Stepwise mutation of a minibinder against an HTH gntR-type domain-containing protein

The target was an HTH gntR-type domain-containing protein from a Marinimicrobia bacterium.

Target sequence: MTTNIKYNKIDASPKIYENIVNSIRGLIETGELKKGERLPSERKLSDQFGVSRTAVREAIKSLNEIGVLDVQVGRGTFVSKDASTKLIDKMGLLMMMESVNTSDLHEVRQVLEIPIIRLAALNRKQKNIENLEKLLEEMKKNIDKPEVFIKADTNFHLELARATQNTVFYILINTIVTILQNAREFILQFDKEEYKKAIFYHGEILRYVTNEDSDGAELSMKAHLKHVGDTLEMTSKK

Starting binder sequence: MTEEQEERKREINREFAKRFARIAKDYVESYMASGGKNALELMEKFIRALQELRNDYQKAMERFYREVEEEQ

Folding the sequences together gives this model.
Amino acid sequence: MTTNIKYNKIDASPKIYENIVNSIRGLIETGELKKGERLPSERKLSDQFGVSRTAVREAIKSLNEIGVLDVQVGRGTFVSKDASTKLIDKMGLLMMMESVNTSDLHEVRQVLEIPIIRLAALNRKQKNIENLEKLLEEMKKNIDKPEVFIKADTNFHLELARATQNTVFYILINTIVTILQNAREFILQFDKEEYKKAIFYHGEILRYVTNEDSDGAELSMKAHLKHVGDTLEMTSKK
Amino acid sequence: MTEEQEERKREINREFAKRFARIAKDYVESYMASGGKNALELMEKFIRALQELRNDYQKAMERFYREVEEEQ
């Protein structure tokens, strides 16, 4: 599989490490190295790049640490099939984010969800729209069942993140909104009137996303999340 | 722990959240500006920034708990 890929010589310079990393990244970005594909051995890469085995090993270690490559002891080095999903596990982000209070975590949510909704509106597929419609109806039907309502609300935001077609955005939003969904403090601050407002905003967001109106979607998400944040501030001041 | 010690812990976590937000914002803006064309390079930069943040957070928490133990 990898025998036809050309691993060109690397210049002998103080930037040898960066050049190795850039060369491997380039092969992955062009598709010459495919997800799951096995790289040549460190020895063969050293020969082909014209660099020391130590420099190759360090570059591979670096790419493995960020999830681009998957080093399997005794089996070789592979292009990671799922670098994006390894982001959370290798960083321990979930554990660190669980220590952040809900107000500060909601600010992080706004930094991500407001701008990426533009991408969701532009990249959404029909399946995303169908799922969003079902989730909005589920919210309406369960306005008297807080746990069911909040789960449908969370899934609505997750489907919007999925509609961006960027897995990193999905993973980040999933981590944040799942923590918020499970926070008793967060759940108890919202009553039926807040649920009605959420339904209104989600209806507006869905309309703009359906119409590929990124400006309208962004303004609607901003208004929605600002209202949620204002509610959190009012109750936390007690 | 004392209330003062709890507040110091909360401030460490708040600073973590602020730095994470800045790192995430930079990633989102760069990704959208490139139209996704440099996705792997941007992801690598993002992950490395998160690794640095994690290391700084771990050091801050280790120092904090050492100080708490010494204050007992």
């Amino acid at each position: 599989m990898t025998t036809n890929i050309k691993y060109n010589k690397i210049d002998a310079s103080p930037k040898i490490y960066e050049n190795i990393v850039n060369s491997i990244r380039g092969l992955i970005e062009t598709g010459e190295l495919k997800k799951g594909e096995r790289l040549p051995s460190e020895r063969k890469l050293s020969d082909q790049f014209g660099v020391s085995r130590t420099a190759v090993r360090e570059a591979i270690k670096s790419l493995n640490e960020i999830g681009v490559l998957d080093v399997q002891v005794g089996r070789g080095t592979f292009v990671s099939k799922d670098a994006s999903t390894k982001l959370i596990d290798k960083m321990g982000l979930l554990m660190m984010m669980e220590s952040v209070n809900t107000s500060d975590l909601h600010e992080v949510r706004q930094v991500l969800e407001i701008p990426i909704i533009r991408l969701a509106a532009l990249n959404r597929k029909q399946k995303n729209i169908e799922n969003l419609e079902k989730l909005l109806e589920e919210m309406k039907k369960n306005i008297d069942k807080p746990e069911v309502f909040i789960k449908a609300d969370t899934n609505f935001h997750l489907e919007l993140a999925r509609a961006t077609q960027n897995t990193v955005f999905y993973i980040l939003i999933n981590t944040i909104v799942t923590i918020l969904q499970n926070a008793r403090e967060f759940i108890l601050q919202f009553d039926k009137e807040e649920y009605k407002k959420a339904i209104f905003y989600h209806g507006e967001i869905l309309r703009y996303v359906t119409n590929e109106d990124s400006d309208g979607a962004e303004l609607s998400m901003k208004a929605h999340l600002k209202h949620v944040g204002d509610t959190l501030e009012m109750t936390s001041k007690k | 722990m004392t209330e003062e010690q709890e507040e110091r812990k909360r401030e460490i976590n708040r600073e973590f959240a602020k730095r994470f937000a800045r790192i995430a914002k930079d990633y989102v803006e760069s990704y959208m500006a490139s139209g996704g064309k440099n996705a792997l390079e941007l992801m690598e930069k993002f992950i490395r920034a998160l690794q640095e943040l994690r290391n700084d957070y771990q050091k801050a928490m280790e120092r904090f708990y050492r100080e708490v133990e010494e204050e007992q």

All structures and binding effects described here were computed, not measured.

Step 1. The mutations A17L, V28I and M43E together outperformed the starting design in silico and gave the new running best. On binder helix 1, Ala17 had touched target Val100, whereas Leu17 reached Met97, Asp104 and Val108. Binder Ile28 exchanged target Pro115 for Leu112 while keeping Ile116 and Phe169. On helix 2, Glu43 kept target Val168 but lost Ala83. The larger aliphatic side chains may have filled the nonpolar surface better, although no mutation was tested alone.

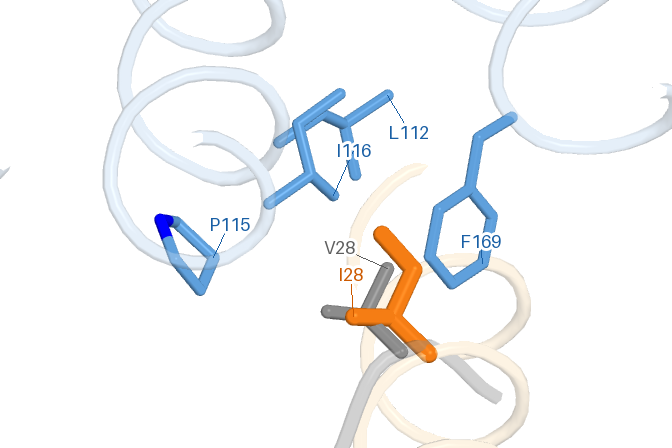
V28I with target Leu112, Pro115, Ile116 and Phe169, showing the old side chain in gray, the new one in orange and target residues in blue. Only one of the repeated predictions is pictured each time, with dashes for its possible hydrogen bonds; the description keeps to bonds found in a majority of the models.

Step 2. F16V with E44R had an essentially neutral predicted effect and was not kept. Binder Phe16 had only grazed target Met97, while Val16 lay against Leu93 and Met97. The charge reversal at binder position 44 swapped a salt bridge to target Arg25 for one to Glu65, and binder Glu43 took over Arg25, which may have compensated.

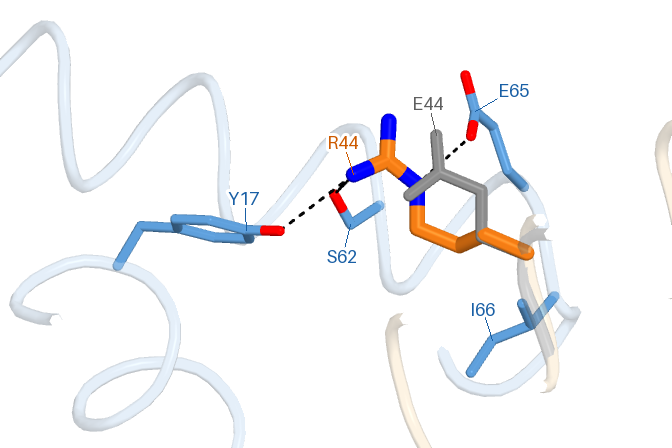
E44R with target Tyr17, Ser62, Glu65 and Ile66, the old binder overlaid on the new pose.

Step 3. R54L and Y57W, both on helix 2, were expected to enhance affinity and were carried forward. Binder Arg54 had sat near the similarly charged target Lys90, whereas Leu54 rested against that lysine. Binder Tyr57 had contacted target Met97, while Trp57 spread across Leu94, Met95, Glu98 and Val100. Relief of repulsion, broader burial by the indole ring, or both could explain the gain.

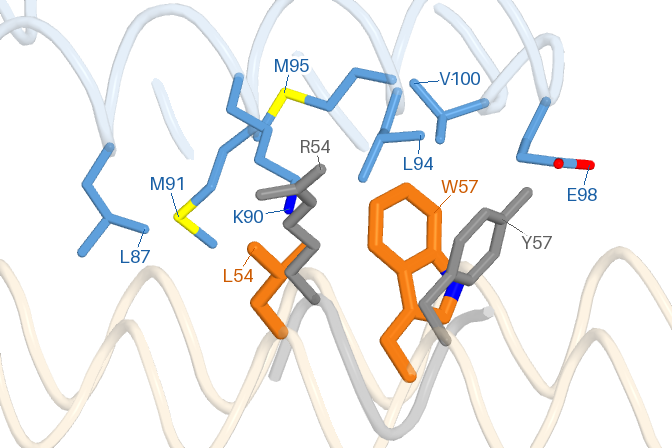
Y57W and R54L with target Leu87, Lys90, Met91, Leu94, Met95, Glu98 and Val100.

Step 4. For A24L with Q58G, the predicted effect was positive, and the variant became the running best. Binder Leu24 retained alanine's contact with target Leu112 and added Leu172, plausibly filling space between the two leucines. Binder Gln58 had only brushed target Lys90 and Leu94, and Gly58 made no lasting contact. Nearby, binder Leu54 gained target Leu87, so either mutation might have contributed.

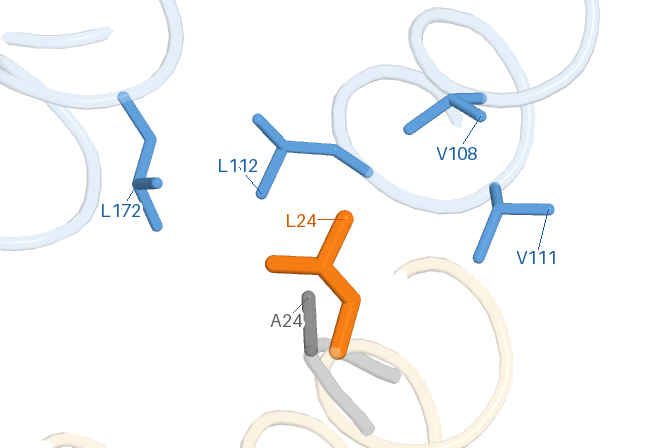
A24L with target Val108, Val111, Leu112 and Leu172.

Step 5. A variant carrying E3P, F16Y and L24A roughly matched the running best in silico and did not replace it. Binder position 3 stayed off the target, Tyr16 lost phenylalanine's contacts with target Met91 and Met95, and binder Ala24 still reached target Leu112 and Leu172. New bonds from binder Arg10 to target Asn101 and Asp104 may have offset the losses. Leucine at position 24 thus appeared dispensable, at least in this combination.

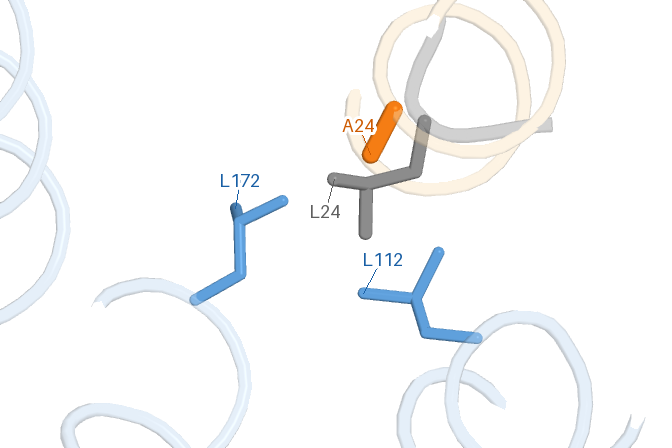
L24A with target Leu112 and Leu172, the old binder overlaid on the new pose.

Step 6. M32L and L40I were expected to leave affinity about unchanged, and neither was retained. Binder Leu32 kept methionine's contact with target Leu119 but not that with Arg118. Binder position 40 had no persistent partner before or after, so these conservative exchanges probably disturbed little.

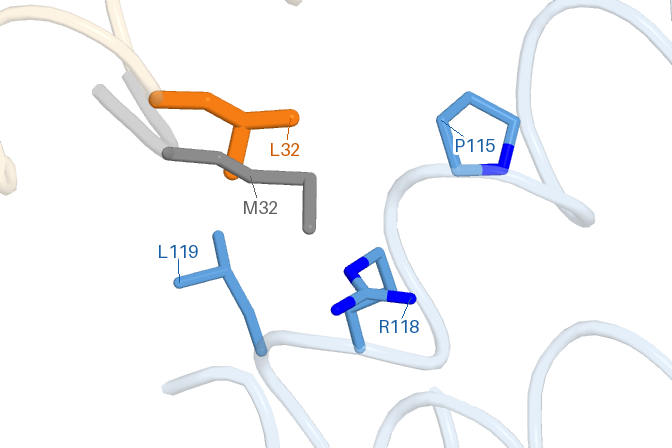
M32L with target Pro115, Arg118 and Leu119.

Step 7. The combination of K9P, I47L and L50Y underperformed by a wide margin in silico and was discarded. Binder Pro9 lost lysine's salt bridge to target Glu98, and proline also tends to disrupt helices. Binder Leu47 kept target Leu87 but traded Ser84 for Ile66. Binder Tyr50 stayed on target Met91, left Leu87 and hydrogen-bonded to the Lys90 backbone. A weakened helix 1 or an oversized ring at position 50 may have outweighed that new bond.

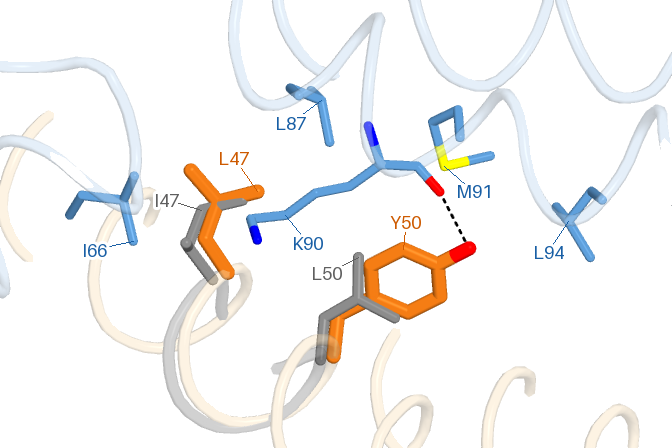
L50Y and I47L with target Ile66, Leu87, Lys90, Met91 and Leu94, the old binder overlaid on the new pose.

Step 8. N13M with L17I had a negative predicted effect, leaving the running best in place. Binder Asn13 had hydrogen-bonded to the backbone of target Glu98, whereas Met13, which lacks a side-chain donor, merely touched that residue. Binder Ile17 kept target Asp104 and Val108 but met Val100 instead of Leu105. Either the missing bond or the altered branching could have been responsible.

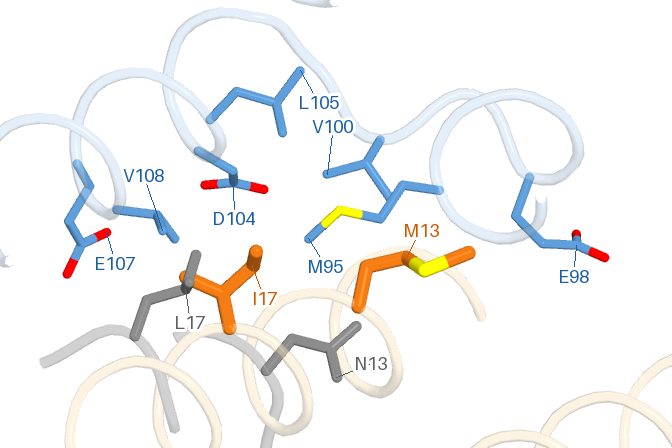
L17I and N13M with target Glu98, Val100, Asp104, Leu105 and Val108.

Step 9. Y31R and F46V were expected to reduce affinity and were dropped. Binder Tyr31 had lain against target Leu119, Asn166 and Phe169, but Arg31 scarcely reached Asn166. Binder Phe46 had covered target Val168 and Leu172, and the shorter Val46 held neither. The loss of aromatic packing at one or both sites was the likely cost.

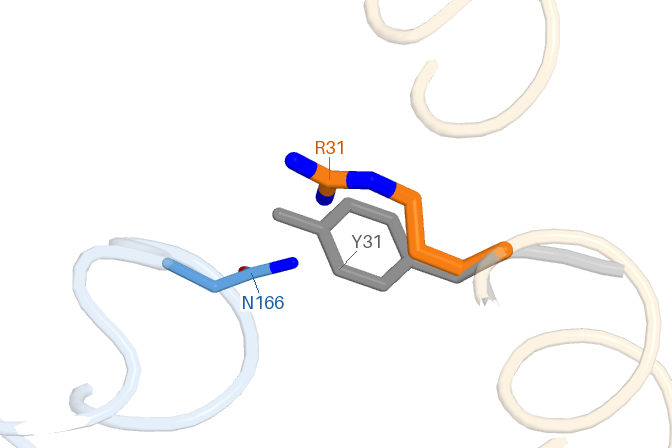
Y31R with target Asn166, the old binder overlaid on the new pose.

Step 10. With F46M, L50K and Y65R, the predicted effect was strongly negative, and the running best stood. Binder Met46 only skimmed target Val168 and Leu172, which phenylalanine had covered. Binder Lys50 formed a salt bridge with target Asp89 but gave up Leu87, while binder Arg65 replaced a hydrogen bond to target Glu98 with a salt bridge. The new ion pairs apparently could not repay the lost nonpolar packing.

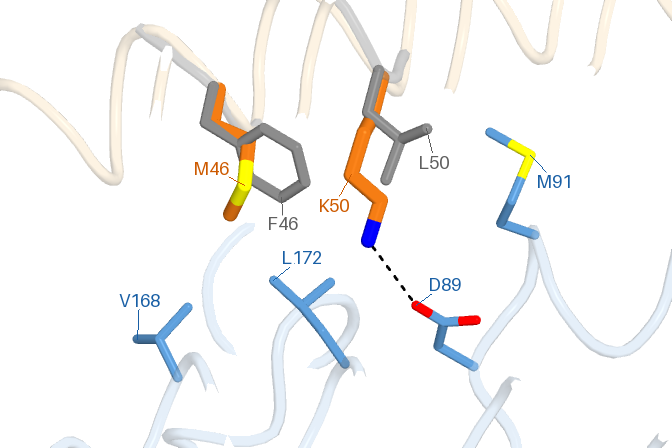
L50K and F46M with target Asp89, Met91, Val168 and Leu172, the old binder overlaid on the new pose.

Step 11. M32A, L40A and Y65R performed on a par with the running best in silico and were not adopted. Binder Ala32 lost target Arg118 and hardly reached Leu119, binder position 40 remained unengaged, and binder Arg65 again paired with target Glu98. Large side chains seemed unnecessary at positions 32 and 40. Tolerance of Y65R here also pointed to F46M, L50K or both as the liability in step 10.

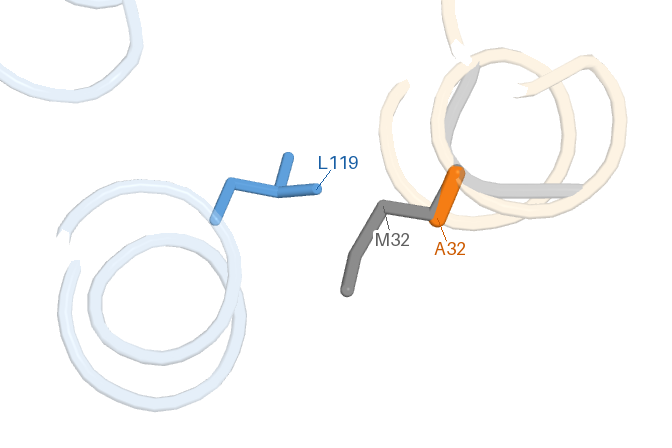
M32A with target Leu119, the old binder overlaid on the new pose.

Step 12. L24S with A49G was expected to reduce affinity substantially and was set aside. Binder Ser24 kept target Leu172 but lost Leu112, and binder position 49 had no stable contact in either form. Because alanine had been tolerated at position 24, small size alone was an unlikely cause. A hydroxyl among nonpolar residues, or a glycine loosening helix 2, was more plausible.

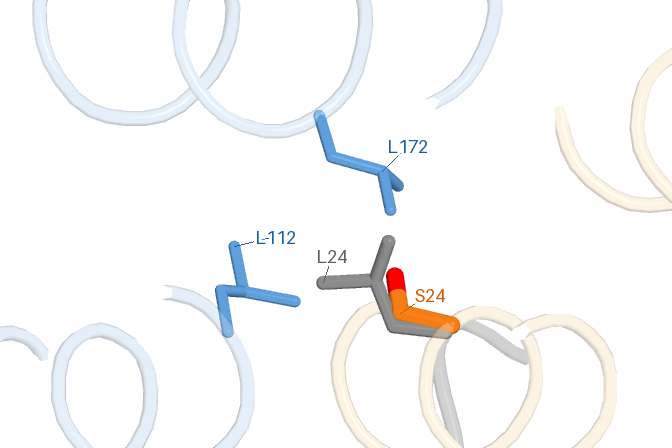
L24S with target Leu112 and Leu172, the old binder overlaid on the new pose.

Step 13. Y27F and E43V greatly underperformed in silico and were not kept. Binder Tyr27 had hydrogen-bonded to target Asn166 while resting on Val168 and Phe169, and binder Glu43 had hydrogen-bonded to target Ser84. Neither new side chain could supply such a bond, which may have mattered. However, the variant could not be placed reliably on the target, so its own contacts offered no explanation.

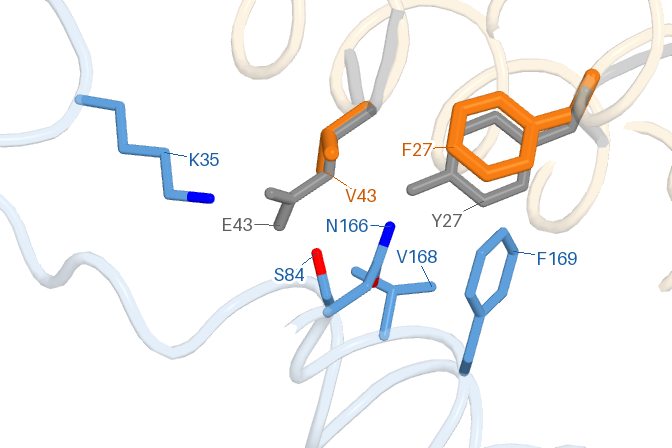
Y27F and E43V with target Lys35, Ser84, Asn166, Val168 and Phe169, the variant overlaid on the earlier design's pose.

Step 14. The predicted effect of L17E with K25M was large and negative, so the running best was unchanged. Binder Leu17 had nestled against target Asp104, Leu105 and Val108, whereas binder Lys25 had made only marginal contact with target Val111. The variant's binding mode was too uncertain to interpret. From the earlier geometry, a carboxylate at position 17 would presumably have faced both nonpolar neighbors and repulsion from target Asp104.

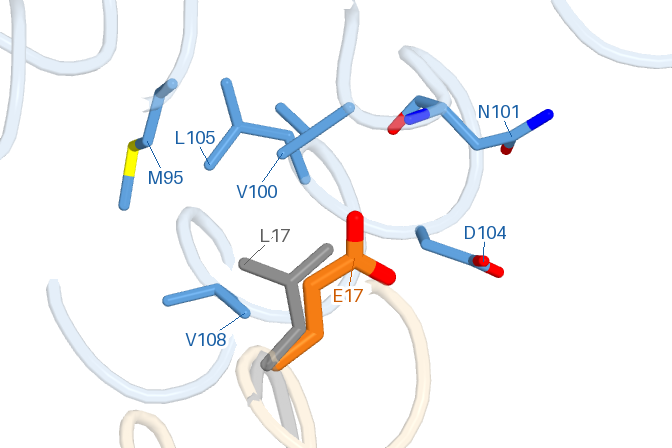
L17E with target Met95, Val100, Asn101, Asp104, Leu105 and Val108, the variant overlaid on the earlier design's pose.

Step 15. R14M, F16T and L54K were together expected to reduce affinity sharply and were rejected. Binder Met14 lost arginine's salt bridge to target Asp104, and binder Thr16 touched target Met97 in place of Met91 and Met95. Binder Lys54 left target Leu87 and Met91 for Leu93, Met96 and a salt bridge with Asp89. A positive charge may suit position 54 poorly, consistent with step 3, but the whole binder also shifted, obscuring individual contributions.

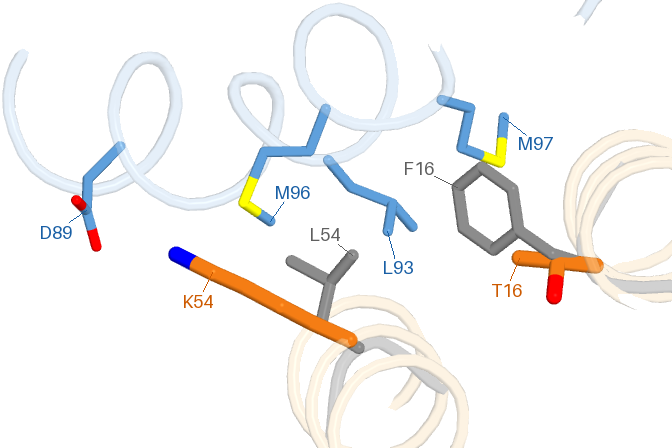
L54K and F16T with target Asp89, Leu93, Met96 and Met97, the old binder overlaid on the new pose.

Step 16. Y27V with I47H underperformed severely in silico and was not carried forward. Binder Val27 kept none of tyrosine's contacts with target Asn166, Val168 and Phe169. Binder His47 still touched target Leu87 but lost Ser84. Removing the tyrosine probably left a gap, and the more polar histidine may have been a poorer partner for leucine.

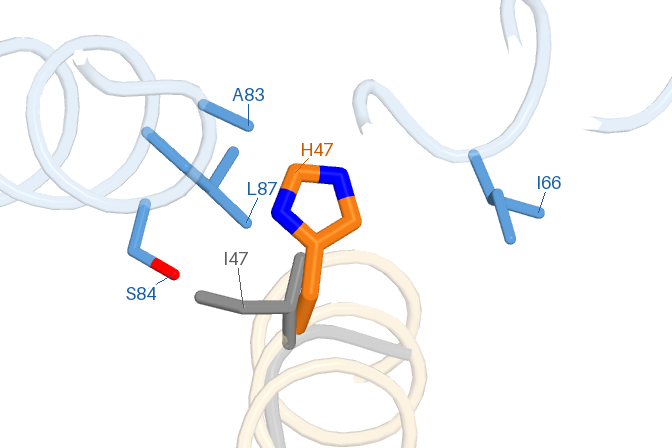
I47H with target Ile66, Ala83, Ser84 and Leu87, the old binder overlaid on the new pose.

The best design overall came from step 4 and carried A17L, A24L, V28I, M43E, R54L, Y57W and Q58G. It far outperformed the starting design in silico, and its interface was predicted with confidence.

Final binder sequence: MTEEQEERKREINREFLKRFARILKDYIESYMASGGKNALELEEKFIRALQELLNDWGKAMERFYREVEEEQ

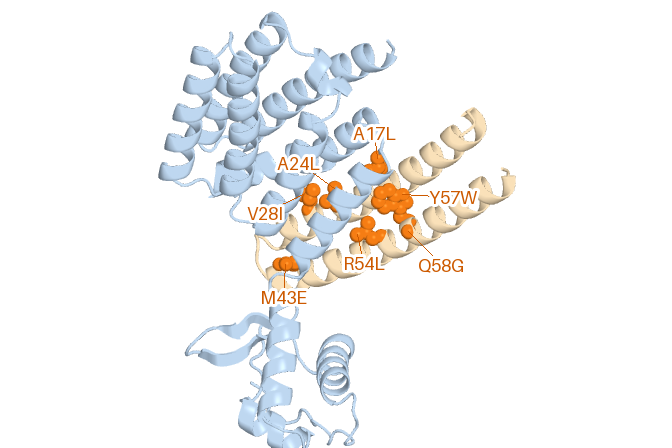
The final complex, with the target in pale blue, the binder in pale orange and side chains that differ from the start as orange spheres.

The predictions favored a broad hydrophobic face spanning both binder helices. On helix 1, this meant leucine at position 17 against target Leu105 and Val108, a nonpolar residue at 24 against target Leu112 and Leu172, and tyrosines at 27 and 31 with isoleucine at 28 around target Phe169. Binder Phe20, never mutated, contacted target Met91, Met95, Val108, Leu172 and Ile176. On helix 2, the preference was for phenylalanine at 46 against target Val168 and Leu172, aliphatic residues at 47, 50 and 54 over the target's Leu87 and Met91 patch, and tryptophan at 57 on target Leu94, Met95 and Val100.

The favored polar contacts linked binder Lys9 and Asn13 to target Glu98, binder Arg14 to target Asp104, binder Tyr27 to target Asn166, and binder Glu43 to target Ser84. Binder positions 32, 40, 44 and 65 tolerated the substitutions tried, and position 16 accepted valine or tyrosine. Because mutations always came in groups, these assignments remained inferences. Within that limit, the predictions argued against charges at binder positions 17, 50 and 54, polar residues at 24 and 47, loss of the rings at 27, 31 and 46, and trading hydrophobic packing for new salt bridges.